Fitting a nanobody to a TusA family sulfurtransferase

How does a binder cover exposed hydrophobic side chains while satisfying the charged and polar groups between them? That is the problem posed by a mostly helical site on this target, a TusA family sulfurtransferase from Gammaproteobacteria.

Target sequence: MNTRVSVVLFCNFKVENMYLDARGLRCPMPLLKLKQALHGLAVNDILTVSTTDAVSQRDFVAFLGQTKHQLLLSEQRGDEFYFEIKKGV

Starting nanobody (VHH): EVKLVESGGGLVQPGGSLRLSCAASGFTFSSYLMGWYRQTPGKQRDLVADILNEGYINYGDSVKGRFTISRDNTKNTVYLQMNSLKPEDTAVYYCAALSVGWDDDLYWGQGTQVTVSS

This is the structural model for those sequences.
């Protein structure tokens, strides 16, 4: 259950406010919204993201791998995809 | 060289209207998510509206129904029609261009001041 350490410690007041709902969006919009959201965050903020376009799993891994942001979690929940990302520099 | 040039800002009374324009050059305009942001001193830039094409337009909650974003790809220009202006709309308005591709390029204009007061 508690394999996701530190998110609560890091963003007590902002965890719920750092959510991107990209469900219903198709390529390229989930990635564009991710980029937009990350530009608005401070270093070390945690962003949670939900998508429904399966391409988002590949796209998010590929994009984030070129950045200093950290993909903390990527998992499929039925027809939805859920991600947790730590803002880097 | 990428260049975004805003125009149309100014002083207007509450209830008035302004139309902002942003002329873009140096990139393939149709391949960018174009947007308007605004910033007041001491605060971060807030998204006002963005547009990719006719099917992908978003507005901030505080401007829905009052502001309209549009783009003309033949003129490489994005517009913001601002109606029913309020004192809280006072800010520097920035044009922004975000690449659709894999790069993390985000370009900003220099901003245009909008002041809503009597």
């Amino acid at each position: 259950m508690n394999t996701r350490v530190s998110v609560v410690l890091f963003c007590n007041f902002k965890v719920e406010n750092m959510y991107l709902d990209a469900r219903g969006l198709r390529c390229p919009m989930p990635l564009l919204k991710l980029k937009q959201a990350l530009h608005g965050l401070a270093v070390n903020d945690i962003l949670t993201v939900s998508t429904t376009d399966a391409v988002s799993q590949r796209d998010f891994v590929a994009f984030l791998g070129q950045t200093k942001h950290q993909l903390l979690l990527s998992e499929q929940r039925g027809d939805e995809f859920y991600f947790e990302i730590k803002k880097g520099v | 060289e990428v260049k975004l040039v805003e125009s149309g800002g100014g002083l207007v009374q509450p209830g008035g209207s302004l139309r902002l324009s942003c002329a873009a050059s140096g990139f393939t305009f149709s391949s960018y998510l174009m947007g308007w942001y605004r910033q007041t001193p001491g605060k971060q830039r807030d998204l006002v509206a963005d547009i990719l094409n006719e099917g992908y337009i978003n507005y901030g909650d505080s401007v829905k129904g009052r502001f309209t974003i549009s783009r003309d790809n033949t003129k490489n220009t994005v517009y913001l029609q601002m109606n029913s202006l309020k004192p809280e709309d006072t800010a520097v308005y920035y044009c922004a261009a975000l690449s659709v591709g894999w790069d993390d390029d985000l370009y900003w204009g220099q901003g245009t001041q909008v002041t809503v007061s009597s």

Nothing here is measured: the structures are computed, and every effect on binding is judged from a prediction model's assessment of the interface. Numbering is sequential along each chain and follows no antibody scheme. Each candidate makes substitutions in the template, the best nanobody so far, and is compared with it.

What does D104R do in CDR3, where the aspartate hydrogen-bonds to target H39 and lies against F63? It is predicted to be severely damaging, and the template stays. No reliable pose emerges, but a long cation may be unwelcome near the target's K35 and H39.

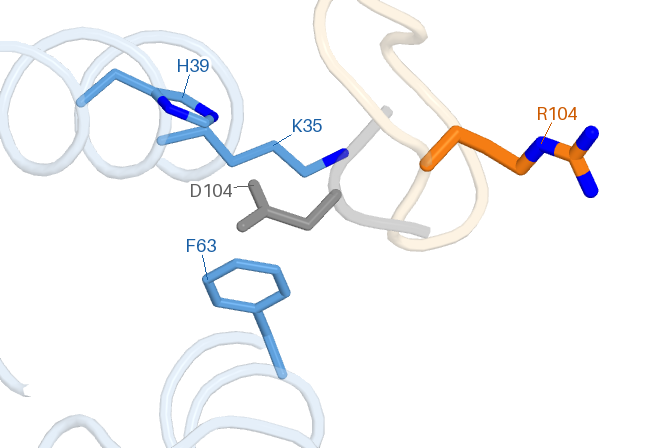
D104R is overlaid on the template's pose, with the old side chain gray, the new one orange and target K35, H39 and F63 blue. Throughout, dashed lines are the polar contacts of just the one model drawn; the description keeps to bonds found in a majority of the models.

How does G101V fare, replacing a CDR3 glycine whose backbone hydrogen-bonds to target K35? It ranks lower and is dropped. Its placement is uncertain; a branched side chain may hinder the loop shape that presents this backbone to the lysine.

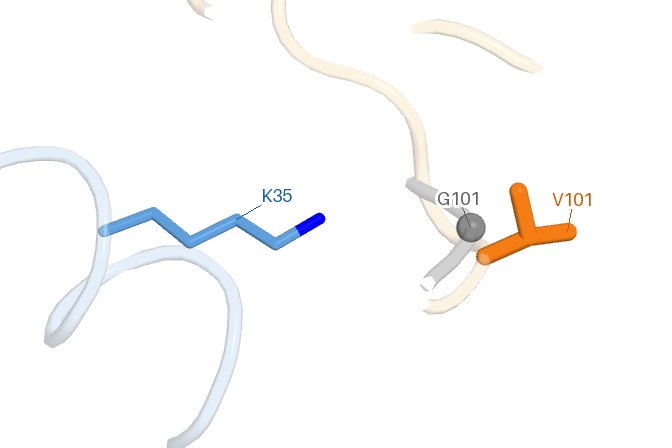
G101V is shown beside target K35.

What follows from Y56N in CDR2, where the tyrosine rests on target M29? Predicted affinity is higher, and this becomes the template. N56 still touches M29, while binder L52 gains contact with target P28 and M29. The smaller residue may let its neighbor settle onto this hydrophobic patch.

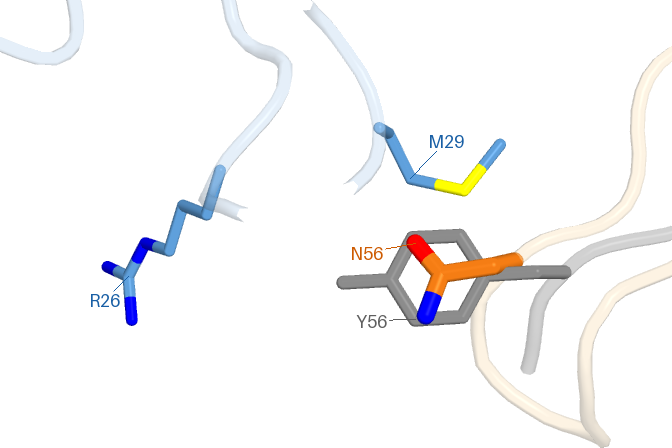
Y56N is shown with target R26 and M29.

What about D104N, given that the aspartate here touches target F63 and makes a backbone hydrogen bond with H39? The candidate ranks far lower and is discarded, with no dependable pose. Asparagine is nearly the same size but neutral, which suggests that the negative charge matters.

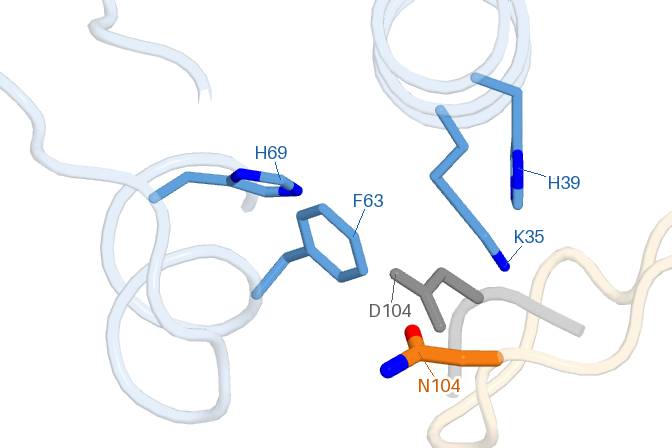
D104N is overlaid on the template's pose near target K35, H39, F63 and H69.

How does D104W compare, putting a large ring where the aspartate meets target H39 and F63? Predicted affinity is much lower, so D104 stays. Tryptophan keeps the backbone bond and spreads across target L38, H39, F63, T67 and H69. These contacts do not explain the loss; added packing apparently cannot replace the carboxylate.

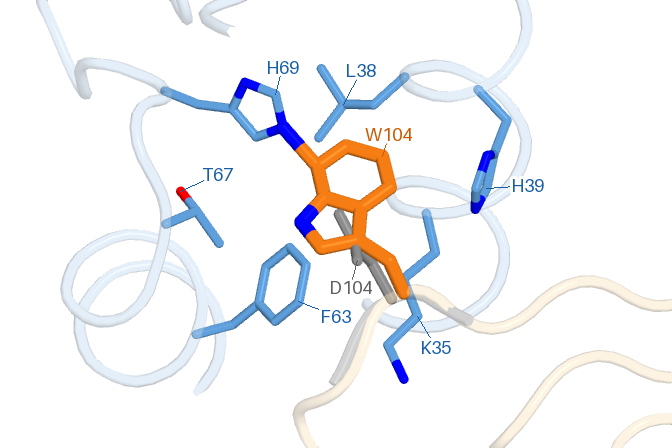
D104W is shown among target K35, L38, H39, F63, T67 and H69.

What happens with L33N + V100A + W102Y, when binder L33 in CDR1 and V100 in CDR3 both touch target L32, and W102 sits against target L31, D59, A62 and F63? The combination is predicted to be highly damaging and is set aside. The nanobody cannot be placed with confidence. Lost hydrophobic surface could be responsible, but this candidate cannot single out a substitution.

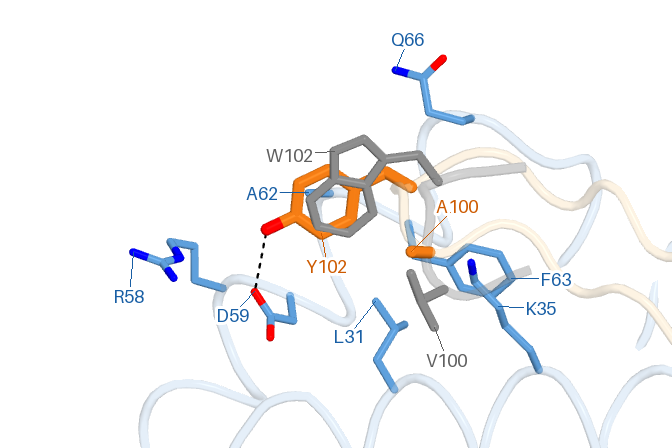
W102Y and V100A are shown with target residues including L31, D59, A62 and F63.

And L33V alone, shortening the leucine that meets target L32? It ranks far lower, leaving the template unchanged. There is no trustworthy pose to inspect, but valine is still hydrophobic, so reach or shape probably matters here.

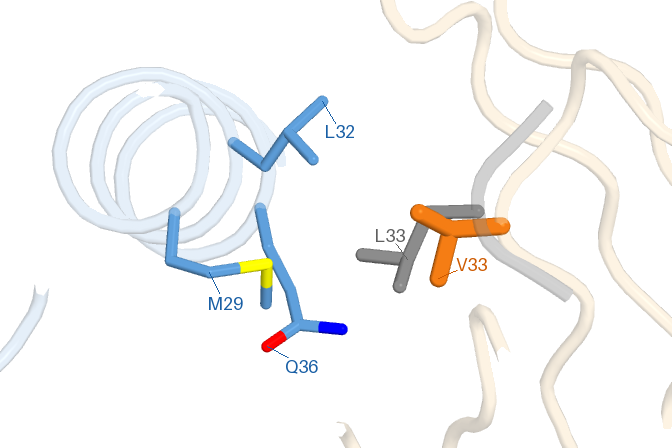
L33V is shown with target M29, L32 and Q36.

What does W102Y do by itself, where the CDR3 tryptophan contacts target L31, D59, A62 and F63? It is predicted to be advantageous and is carried forward. Tyrosine retains those contacts and adds a hydrogen bond to D59, while binder L98 trades contact with target Q36 for L32. A ring tipped with a hydroxyl seems well matched to a hydrophobic patch bordered by an acid.

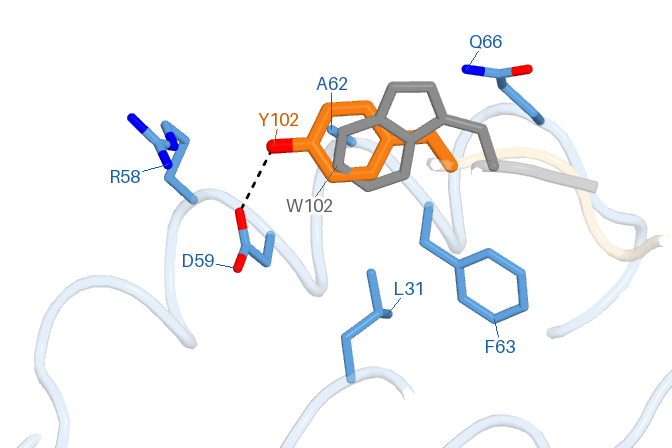
W102Y is shown with target L31, R58, D59, A62, F63 and Q66.

What comes of D103M, at a CDR3 aspartate that bonds to target K35 through its backbone? Predicted affinity is far lower, and the aspartate is retained. The nanobody shifts, the K35 bond disappears, M103 only grazes target Q36, and binder Y102 loses target F63. The aspartate may support the loop's shape or complement the nearby lysine's charge.

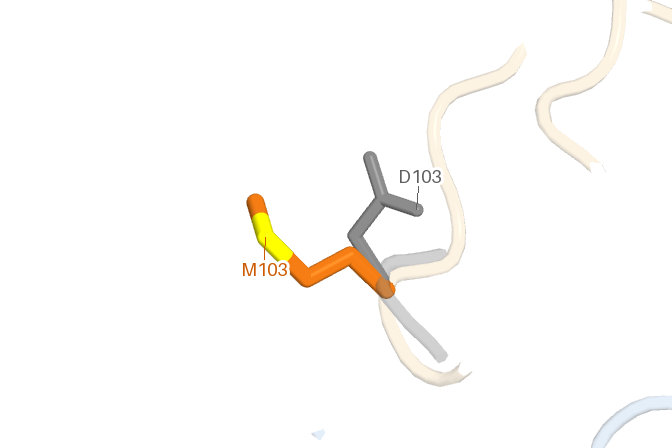
D103M is shown with the template laid onto the candidate's pose.

How does L33D fare, exchanging the leucine against target L32 for an acid? It ranks much lower and is not kept. No convincing pose is found. Aspartate is short, and burying its charge against leucine would probably be costly.

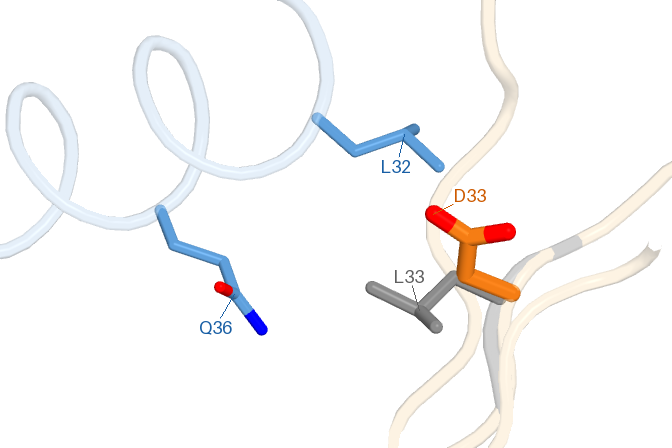
L33D is overlaid on the template's pose beside target L32 and Q36.

What if L33Y puts an aromatic ring at that same contact with target L32? It is predicted to be tolerated, ranking about level, and the template keeps leucine. Y33 touches target M29 and L32 and hydrogen-bonds to K33; binder L52 gains contact with L32 as binder L98 loses it. Tyrosine seems to supply the nonpolar reach that valine and aspartate lack, though its extra contacts bring no clear benefit.

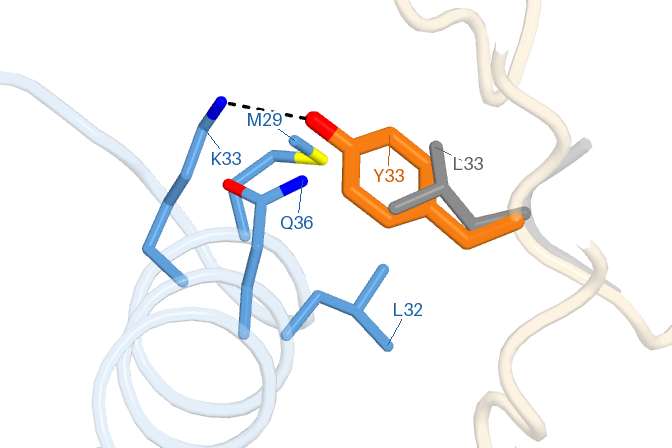
L33Y is shown with target M29, L32, K33 and Q36.

What is the effect of N58W + Y102W + D104V? In the template, N58 in CDR2 hardly reaches target K33, Y102 bonds to target D59 within its hydrophobic patch, and D104 meets target H39 and F63. The candidate ranks far lower and is dropped. W58 remains marginal, W102 loses D59, and V104 keeps F63 and a backbone bond to H39. Binder L47 and L98 gain target Q36, while L98 loses L32. The decline fits the earlier results at positions 102 and 104, although the shares cannot be separated.

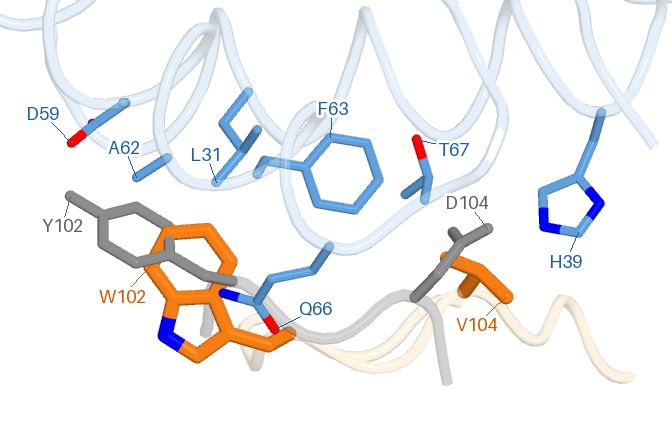
Y102W and D104V are shown with target residues including L31, H39, D59 and F63.

Where does N53D + G55E + V100A lead, changing two CDR2 residues without lasting target contact and the valine that touches target L32? Predicted affinity is higher, and all three enter the template. A100 meets target P28 as well as L32, and binder L52 also gains L32. D53 and E55 still have no consistent partner. Alanine may allow a closer fit, or the acids may attract the site's basic residues from a distance; neither effect is isolated. With V100A and W102Y now both in the template, L33N becomes the likeliest cause of their earlier joint decline.

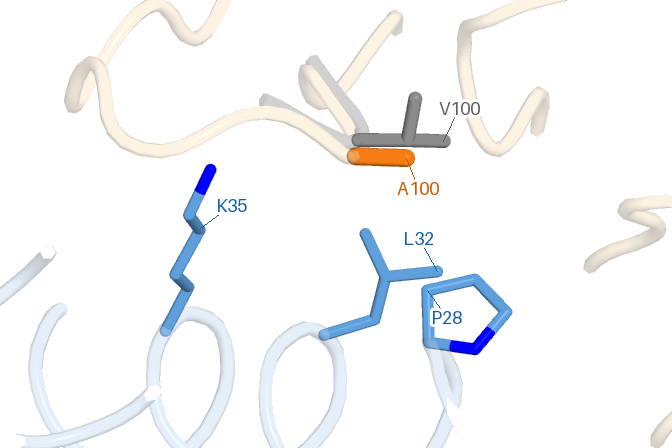
V100A is shown with target P28, L32 and K35.

How does A100V + D103I + L106N compare, when A100 touches target P28 and L32, the D103 backbone bonds to target K35, and L106 in CDR3 leans on target H39? It ranks lower, and the template holds. V100 and I103 preserve their predecessors' contacts, while N106 keeps H39 and adds a hydrogen bond to it. The contacts offer no explanation, although removing the charge at 103 is a feature shared with D103M.

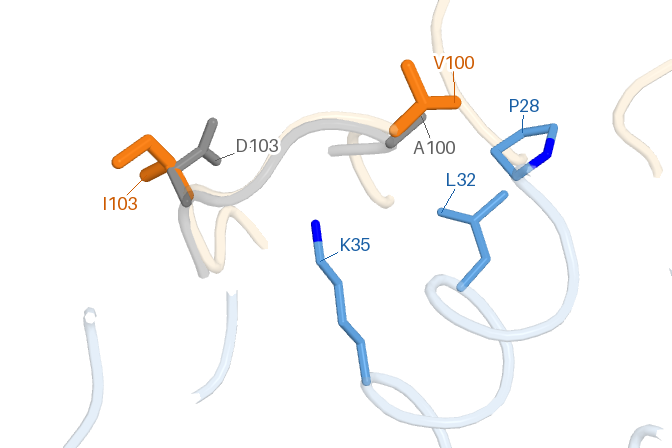
A100V and D103I are shown with target P28, L32 and K35.

What does D50E change in CDR2, where the aspartate forms a salt bridge with target K33 and a hydrogen bond with Q36? The candidate ranks higher and becomes the template. Glutamate makes the same interactions, so the contacts alone do not account for the gain. Its extra methylene may let the carboxylate reach both partners with less strain.

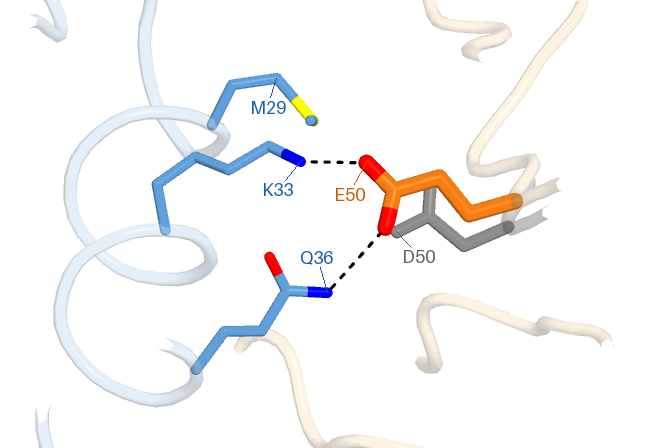
D50E is shown with target M29, K33 and Q36.

What results from E50K + L52Y + L98D, where E50 pairs with target K33 and Q36, L52 covers target P28, M29 and L32, and L98 in CDR3 lies along target L32, K35 and Q36? The set is predicted to be strongly damaging and is not adopted. K50 keeps the Q36 bond but loses the salt bridge, Y52 preserves the leucine's contacts, and D98 exchanges its packing for a hydrogen bond to Q36, which binder L33 now also touches. Repulsion from target K33 and lost hydrophobic cover are both plausible causes.

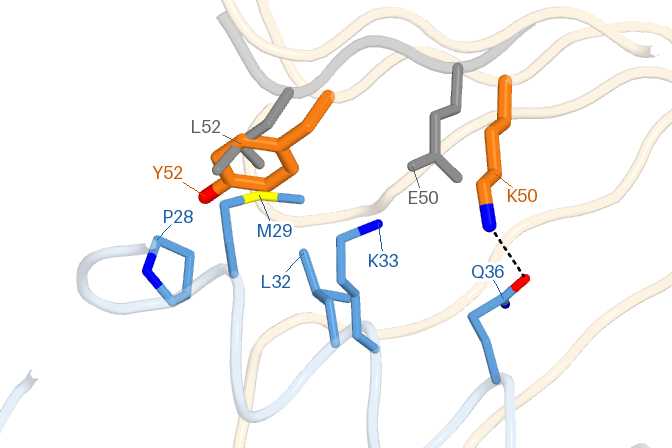
L52Y and E50K are shown with target P28, M29, L32, K33 and Q36.

The best design overall carries D50E + N53D + G55E + Y56N + V100A + W102Y. It ranks far higher than the starting nanobody, and its interface is predicted with confidence.

Its sequence: EVKLVESGGGLVQPGGSLRLSCAASGFTFSSYLMGWYRQTPGKQRDLVAEILDEENINYGDSVKGRFTISRDNTKNTVYLQMNSLKPEDTAVYYCAALSAGYDDDLYWGQGTQVTVSS

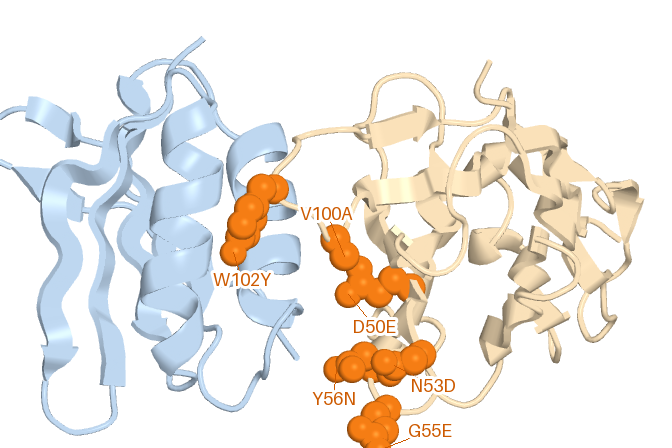
The whole complex shows the target in pale blue and the binder in pale orange, with side chains that differ from the start as orange spheres.

The predictions favor a binder that covers target P28, M29 and L32 with nonpolar side chains, supplied here by L33, L52, L98 and A100. Binder position 33 appears to need reach, with leucine and tyrosine about equal, while position 56 does better with asparagine than tyrosine. At the polar margins, the preferred residues are glutamate at 50, facing target K33 and Q36, and tyrosine at 102, bonding to target D59 while resting against L31, A62 and F63. Acids at 53 and 55 and alanine at 100 are supported only as a group.

In CDR3, the favored arrangement offers the backbones of S99, G101 and D103 to target K35, with binder D104 and L106 meeting target H39. The predictions argue against shortening the side chain at 33, putting valine in place of G101, or giving up either aspartate at 103 and 104, even for more packing. Less directly, they also discourage a positive charge at 50 together with an acid at 98.